# Tuning a minibinder against a GNAT-family protein

The target is a predicted acetyltransferase of the GNAT superfamily from Aquisalimonas. The site considered here combines strand residues near its N-terminus, one face of a helix, and the adjoining loops.

Target sequence: MSNSDTASIRPALPDDAPRLVALQAAYLLGEGGQGQADSASGFLVSGYDEDRYRHFAAVADHFYVGEEDGRVIAFVLAMNSERIAEATPGHQVNHWLLEQYPRPFTLISQVCVAPEAASGGWGRELYNVVRQLAAGRPQFAAIVLDPPNEPSVRFHERVGFHKAFETVGHDGRPRGIWARDLPGCPQS

Starting minibinder, 68 residues: QKKKKLSDRVYNVLAQKAKKQGKFANLTVEEIKEKIKEAVKEFHEKKKKDGKSSETPQQIFIKLFVEQ

Predicted starting complex, target first:
């Protein structure tokens, strides 16, 4: 990839929501026929509708899209701990983490890359933007453990995350909580 | 080697956030990006002199953009 003026990362906008629903659909478990999970995306056990993405574009601390040739082909959604309760009311895993680990931290909720862009490194680049803009907060991501989401685990470990906790979501599925940049760990 | 440089993509995101907030509404995204780079550089030089811990671009932006 040449240094491309055609490839950029920007904040998500409410009008991106229909496209983000489409990108998410390629990875929802049980949707049949999905795009190939690449190492950055794996699969999702649940997702958001258009209105929720519009809402997140207005309130999420970290909601960025990757664009190529004017077309949104990837996104990341994350929240700082100060906003999680308000932005995701009733989300069991998110609220478990608020009780388990002292603020401040950043929780990454989703990353999706269009299947046609899967080899372009977009997941890594979006996570780098989140890492830098997390402003020294450790970052967490919850990954479903059953069924195993090995592509997601590999991606997260490759970008510096390690498994820190386990809990259970409201759907009864176990979740591992991966973390990076925890305090007191000079090389994470 | 040590000092992790802010990627151009991070500066672009910060510039676009600032433009949407209206703080630099009469500047282009690229002009805002250059102002942020310059402010970050000046803050790091002052911080190095005062011996304070390193800060991320977002922390610096908040101090320079929102404080007063």
């Amino acid at each position: 990839m040449s240094n491309s003026d055609t490839a950029s990362i920007r904040p998500a906008l409410p009008d991106d929501a229909p496209r983000l629903v489409a990108l998410q659909a390629a990875y929802l478990l049980g949707e049949g026929g999905q795009g190939q999970a690449d190492s950055a995306s794996g699969f999702l056990v649940s997702g958001y509708d258009e209105d929720r993405y519009r809402h997140f574009a207005a309130v999420a601390d970290h909601f960025y899209v990757g664009e190529e040739d004017g077309r949104v082909i990837a996104f990341v959604l994350a929240m700082n701990s100060e906003r999680i309760a308000e932005a995701t009311p009733g989300h069991q895993v998110n609220h478990w983490l608020l009780e388990q680990y002292p603020r401040p931290f950043t929780l990454i909720s989703q990353v999706c890359v269009a299947p046609e862009a899967a080899s372009g490194g977009w997941g890594r680049e979006l996570y780098n933007v989140v890492r830098q803009l997390a402003a020294g907060r450790p970052q967490f991501a919850a990954i479903v453990l059953d069924p195993p989401n090995e592509p997601s685990v590999r991606f997260h470990e490759r970008v510096g995350f390690h498994k820190a906790f386990e809990t259970v979501g409201h759907d009864g599925r176990p979740r591992g909580i991966w973390a990076r940049d925890l305090p007191g760990c000079p090389q994470s | 080697q040590k000092k992790k440089k802010l990627s151009d993509r991070v500066y672009n995101v910060l510039a676009q956030k600032a433009k949407k907030q209206g703080k630099f509404a009469n500047l282009t995204v690229e002009e805002i990006k250059e102002k942020i780079k310059e402010a970050v550089k000046e803050f790091h030089e002052k911080k190095k002199k005062d011996g304070k811990s390193s800060e991320t671009p977002q922390q610096i932006f908040i101090k320079l953009f929102v404080e007063q």

Structures and binding effects alike come from a computer model, and none is measured. Each step changes the running best, initially the starting design, and is compared with it.

## Step 1: V13A

This change trims a valine in the binder's first helix to alanine. The model cannot place the starting design reliably on the target, so V13 has no assignable partners. Predicted affinity decreases, and the change is dropped. The variant's placement is also uncertain, leaving no contacts to explain the loss.

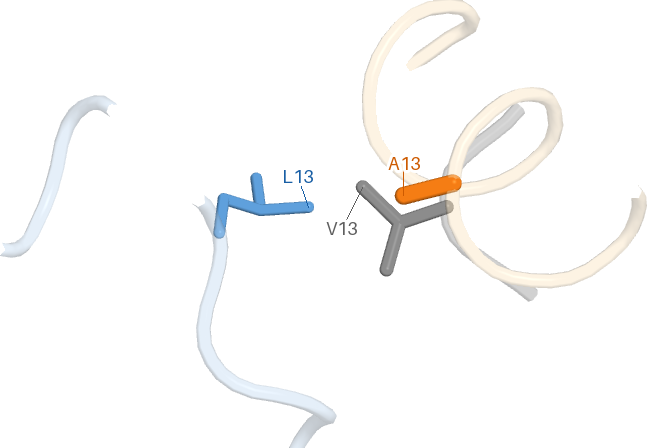
V13A near target L13, with the old binder laid onto the new pose, the old side chain in gray, the new one in orange and the target in blue. Each close-up shows one of several predicted models, with close polar atoms joined by dashes; the text goes by what most predictions agree on, which may be fewer bonds.

## Step 2: K4V, L14Y, K17T and Q59Y

Two lysines in helix 1 become short, branched residues, and tyrosines enter helices 1 and 3. None of the old residues has a known target contact. The variant scores below the running best and is discarded. It still lacks a dependable pose, and no single change can be blamed.

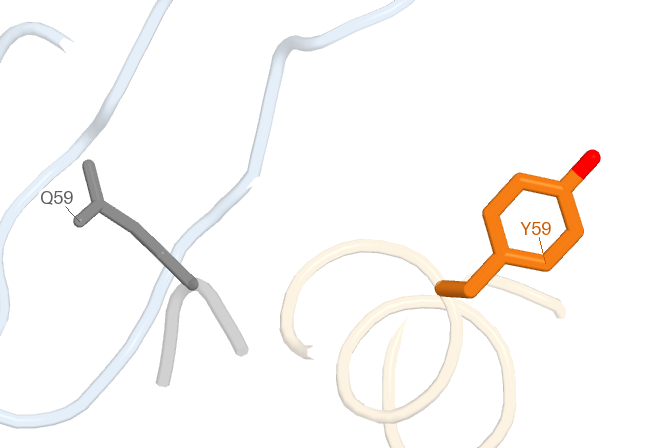
Q59Y, with the old binder laid onto the new pose and no target residue close enough to draw.

## Step 3: T56S

A binder loop threonine, with no established partner, loses its methyl group but keeps its hydroxyl. Predicted binding is essentially unchanged. The docking remains unresolved, and the starting design stays the running best.

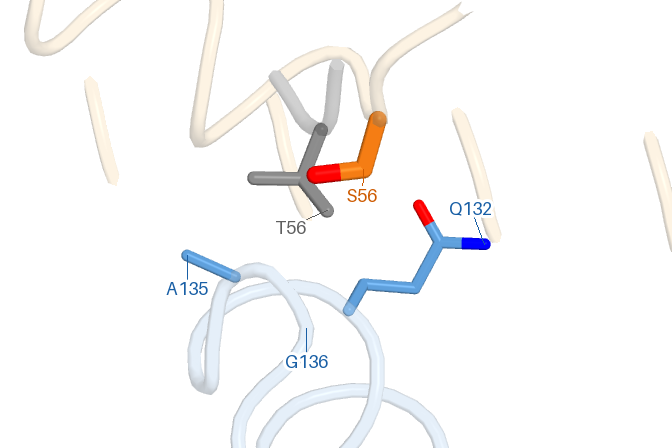
T56S with target Q132, A135 and G136.

## Step 4: K5L, R9E and L14V

In helix 1, whose contacts are still undefined, these changes remove one positive charge, reverse another and shorten a leucine. Together they are predicted to impair binding, and they are not kept. Without a reliable complex, the cause stays open.

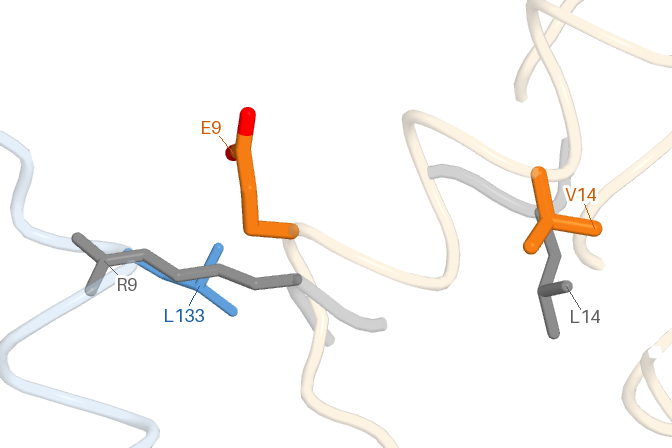
R9E and L14V with target L133, the old binder superimposed on the new pose.

## Step 5: V10D and K17R

An aspartate replaces a valine in helix 1, and an arginine replaces a lysine. What the old residues touch is unknown. Predicted affinity is lower, so the pair is dropped. No trustworthy contacts emerge. Aspartate is a poor helix former and costly to bury, which could matter, but its effect is not isolated.

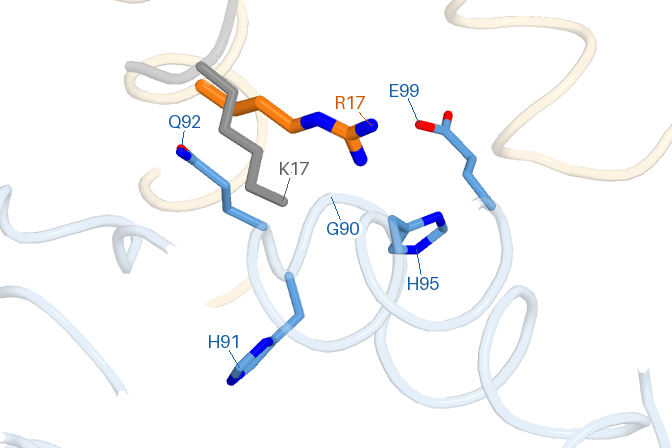
K17R with target H91, Q92, H95 and E99, the old binder laid onto the new pose.

## Step 6: V13A and Q59M

The alanine of step 1 returns, now with a methionine in helix 3, again at positions with no settled partners. Predicted binding is reduced, and the starting design remains. The pose is still unclear. The outcome resembles that of V13A alone and says little about the methionine.

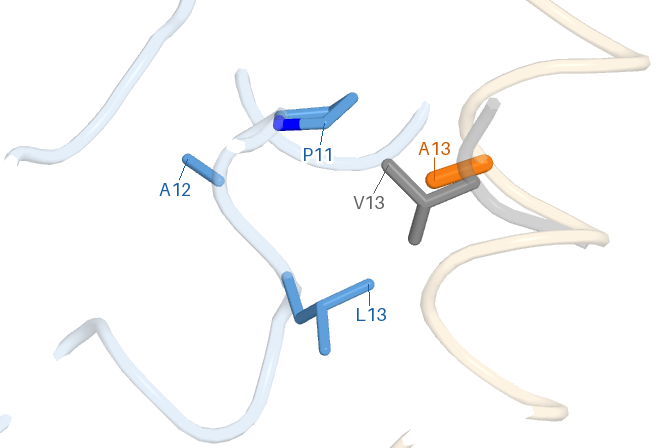
V13A with target P11, A12 and L13, the old binder overlaid on the new pose.

## Step 7: Q16H

A flexible glutamine in helix 1, with no defined contacts, becomes histidine. Predicted affinity increases sharply, and this variant becomes the running best.

The binder now has a credible pose, with H16 resting against target R10 and P11. A flat imidazole can lie against a proline ring and the long arginine side chain, which may help fix the helix in place. In this pose, binder R9 also forms a salt bridge with target E125.

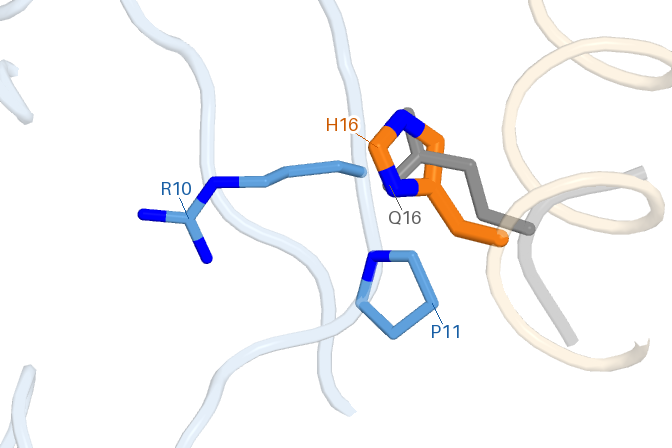
Q16H with target R10 and P11.

## Step 8: K3R, R9F, G22P and S53P

Of the binder residues changed here, only R9 steadily touches the target, packing against I9 as well as pairing with E125. K3 sits early in helix 1, and G22 and S53 lie in loops. The variant scores above the running best, and all four changes carry forward.

Binder F9 lies against target S8, I9 and E125, while the other new residues make no lasting contact. The salt bridge is gone, as are hydrogen bonds from binder K17 and K20 to the backbones of target D61 and A57, respectively. Aromatic packing between strand and helix may outweigh those losses, though the prolines could also contribute by stiffening the loops.

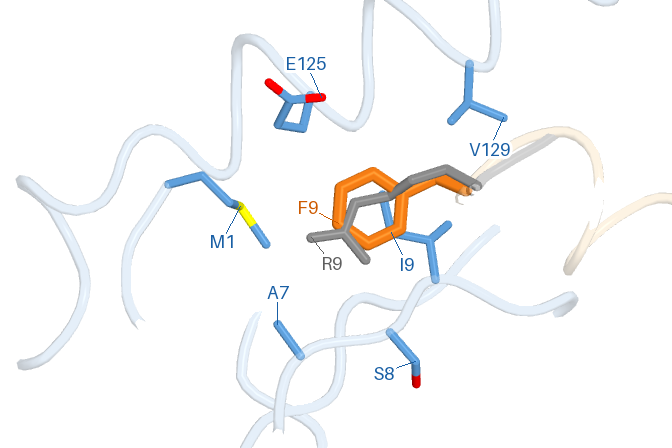
R9F among target M1, A7, S8, I9, E125 and V129.

## Step 9: S7K and F9Y

Binder S7, whose backbone hydrogen-bonds to target Q132, becomes lysine. F9, lying on target S8, I9 and E125, gains a hydroxyl. Predicted affinity stays about level, and neither change is kept.

Y9 has the same partners as F9, suggesting that either ring suits this patch. K7 has no steady contact, while binder K17 regains its hydrogen bond to the backbone of target D61, so small effects may cancel.

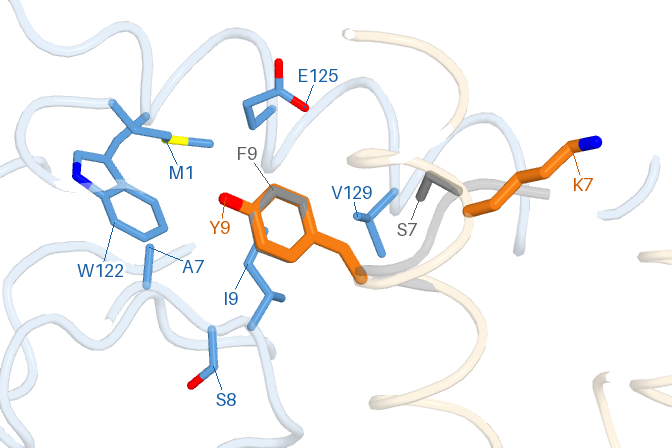
F9Y and S7K with target residues including S8, I9, W122 and E125.

## Step 10: D50E, P57I and Q58P

Binder D50 in helix 2 and P57 in helix 3 have no steady partners, whereas Q58 touches target A135. The changes lengthen an acidic side chain and shift a proline along by one position. Predicted binding is improved, giving a new running best.

P58 packs against target L133, while E50 and I57 remain off the interface. Binder V10 loses its contacts with target V129 and L133. A compact, nonpolar proline plausibly suits the leucine surface, but the gain belongs to the set as a whole.

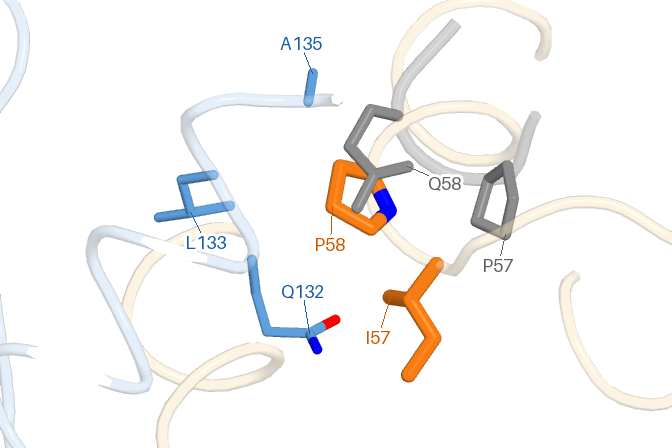
Q58P and P57I with target Q132, L133 and A135.

## Step 11: K5L, D8Q, N12V and H16F

These changes make helix 1 less polar. Beforehand, binder K5 touches target N3, D8 has no steady partner, N12 hydrogen-bonds to the backbone of target I9, and H16 lies on target R10 and P11. Predicted affinity decreases, and the set is discarded.

F16 keeps the histidine's partners, L5 only grazes target S4, and Q8 remains unengaged. V12 packs against target R10, but its side chain cannot form the hydrogen bond. Binder V13 also loses target I9, although F9 gains target V129. A looser hold on the target strand is a reasonable explanation, but none of these changes is tested alone.

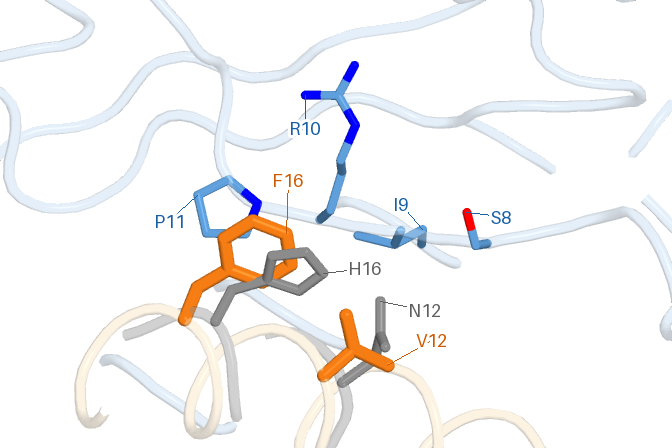
H16F and N12V along target S8, I9, R10 and P11.

## Step 12: S7L and K20R

Both changes fall in helix 1, where neither S7 nor K20 has a steady target contact in the running best. Predicted affinity is higher, and both are carried forward.

L7 has no lasting partner either, and R20 merely brushes target P11, A12 and L13. The clearer differences lie nearby: binder L6 now meets target Q132, and V10 again packs against target V129 and L133. Leucine favors a helix more than serine does, so the benefit may come indirectly from a better-seated helix 1, with a possible contribution from arginine's longer reach.

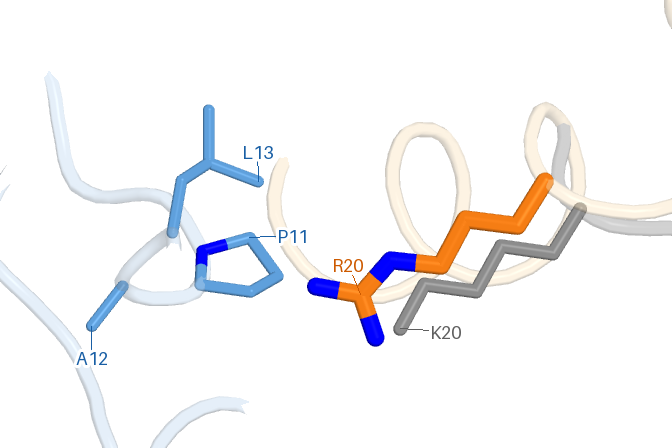
K20R with target P11, A12 and L13.

## Step 13: T28S and K47Q

Binder T28 lies in a loop and K47 in helix 2, neither in steady contact with the target. The variant scores about the same as the running best and is not adopted. The new residues also stay off the interface, which probably explains the lack of effect.

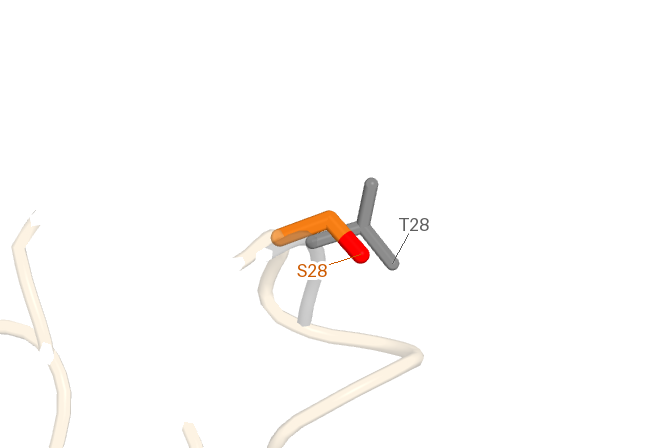
T28S, with no target residue near enough to show.

## Step 14: V29I

This change adds a carbon to a helix 2 valine that has no regular target partner. Predicted binding hardly moves, so valine stays. I29 does not engage the target either, and the binder appears to tolerate the extra bulk.

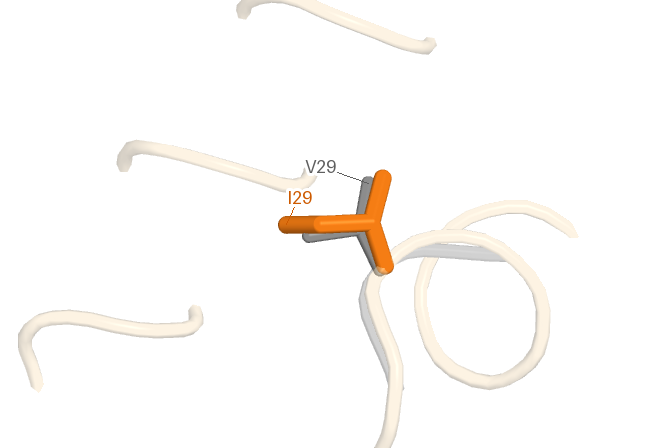
V29I, with no target residue within drawing range.

## Step 15: T56S

The change from step 3 recurs, now with binder T56 lightly touching target A135. Predicted binding is again about unchanged, and threonine is retained. Serine makes the same glancing contact, suggesting that the methyl group adds little.

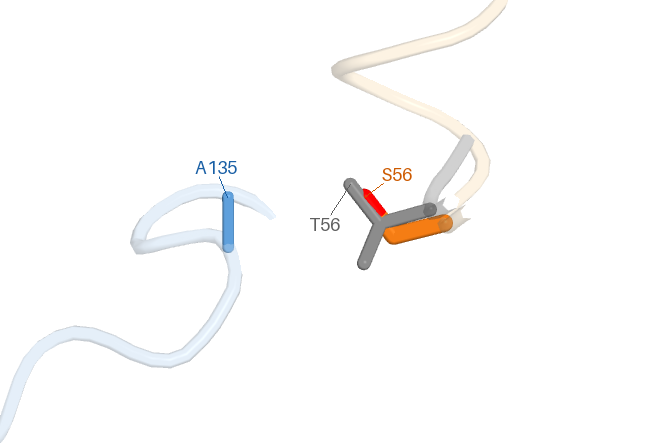
T56S beside target A135.

## The final design and what the target favors

The best design overall comes from step 12, with predicted affinity far higher than at the start. It carries K3R, S7L, R9F, Q16H, K20R, G22P, D50E, S53P, P57I and Q58P, and its interface is modelled with confidence.

Final sequence: QKRKKLLDFVYNVLAHKAKRQPKFANLTVEEIKEKIKEAVKEFHEKKKKEGKPSETIPQIFIKLFVEQ

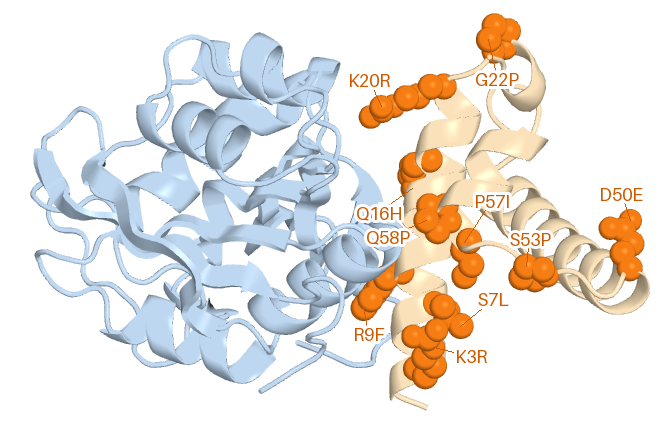
The final complex, with the target in pale blue, the binder in pale orange and side chains that differ from the start as orange spheres.

The predictions favor a binder helix that spans the target's strand and helix with a largely nonpolar face. Binder L6, V10 and L14 supply aliphatic side chains to the patch formed by target N128, V129, Q132 and L133. Binder V13 reaches target I9, R10, P11, Y64 and L133. An aromatic ring at binder position 9 covers target S8, I9 and E125, and P58 extends the interface from helix 3 onto target L133 and A135.

Along the strand, the predictions favor histidine at binder position 16 against target R10 and P11, the only gain traced to a single change. Binder K17 also packs on target P11, and position 12 appears to want a side chain, such as asparagine, that can hydrogen-bond to the backbone of target I9.

They argue against shrinking binder V13 to alanine, although that result comes from designs without a reliable pose. More tentatively, since these changes come in groups, they disfavor an acid at position 9 or 10, replacing L14, and making positions 12 and 16 both purely hydrophobic. Conservative swaps at positions 28, 29 and 56 offer little predicted benefit.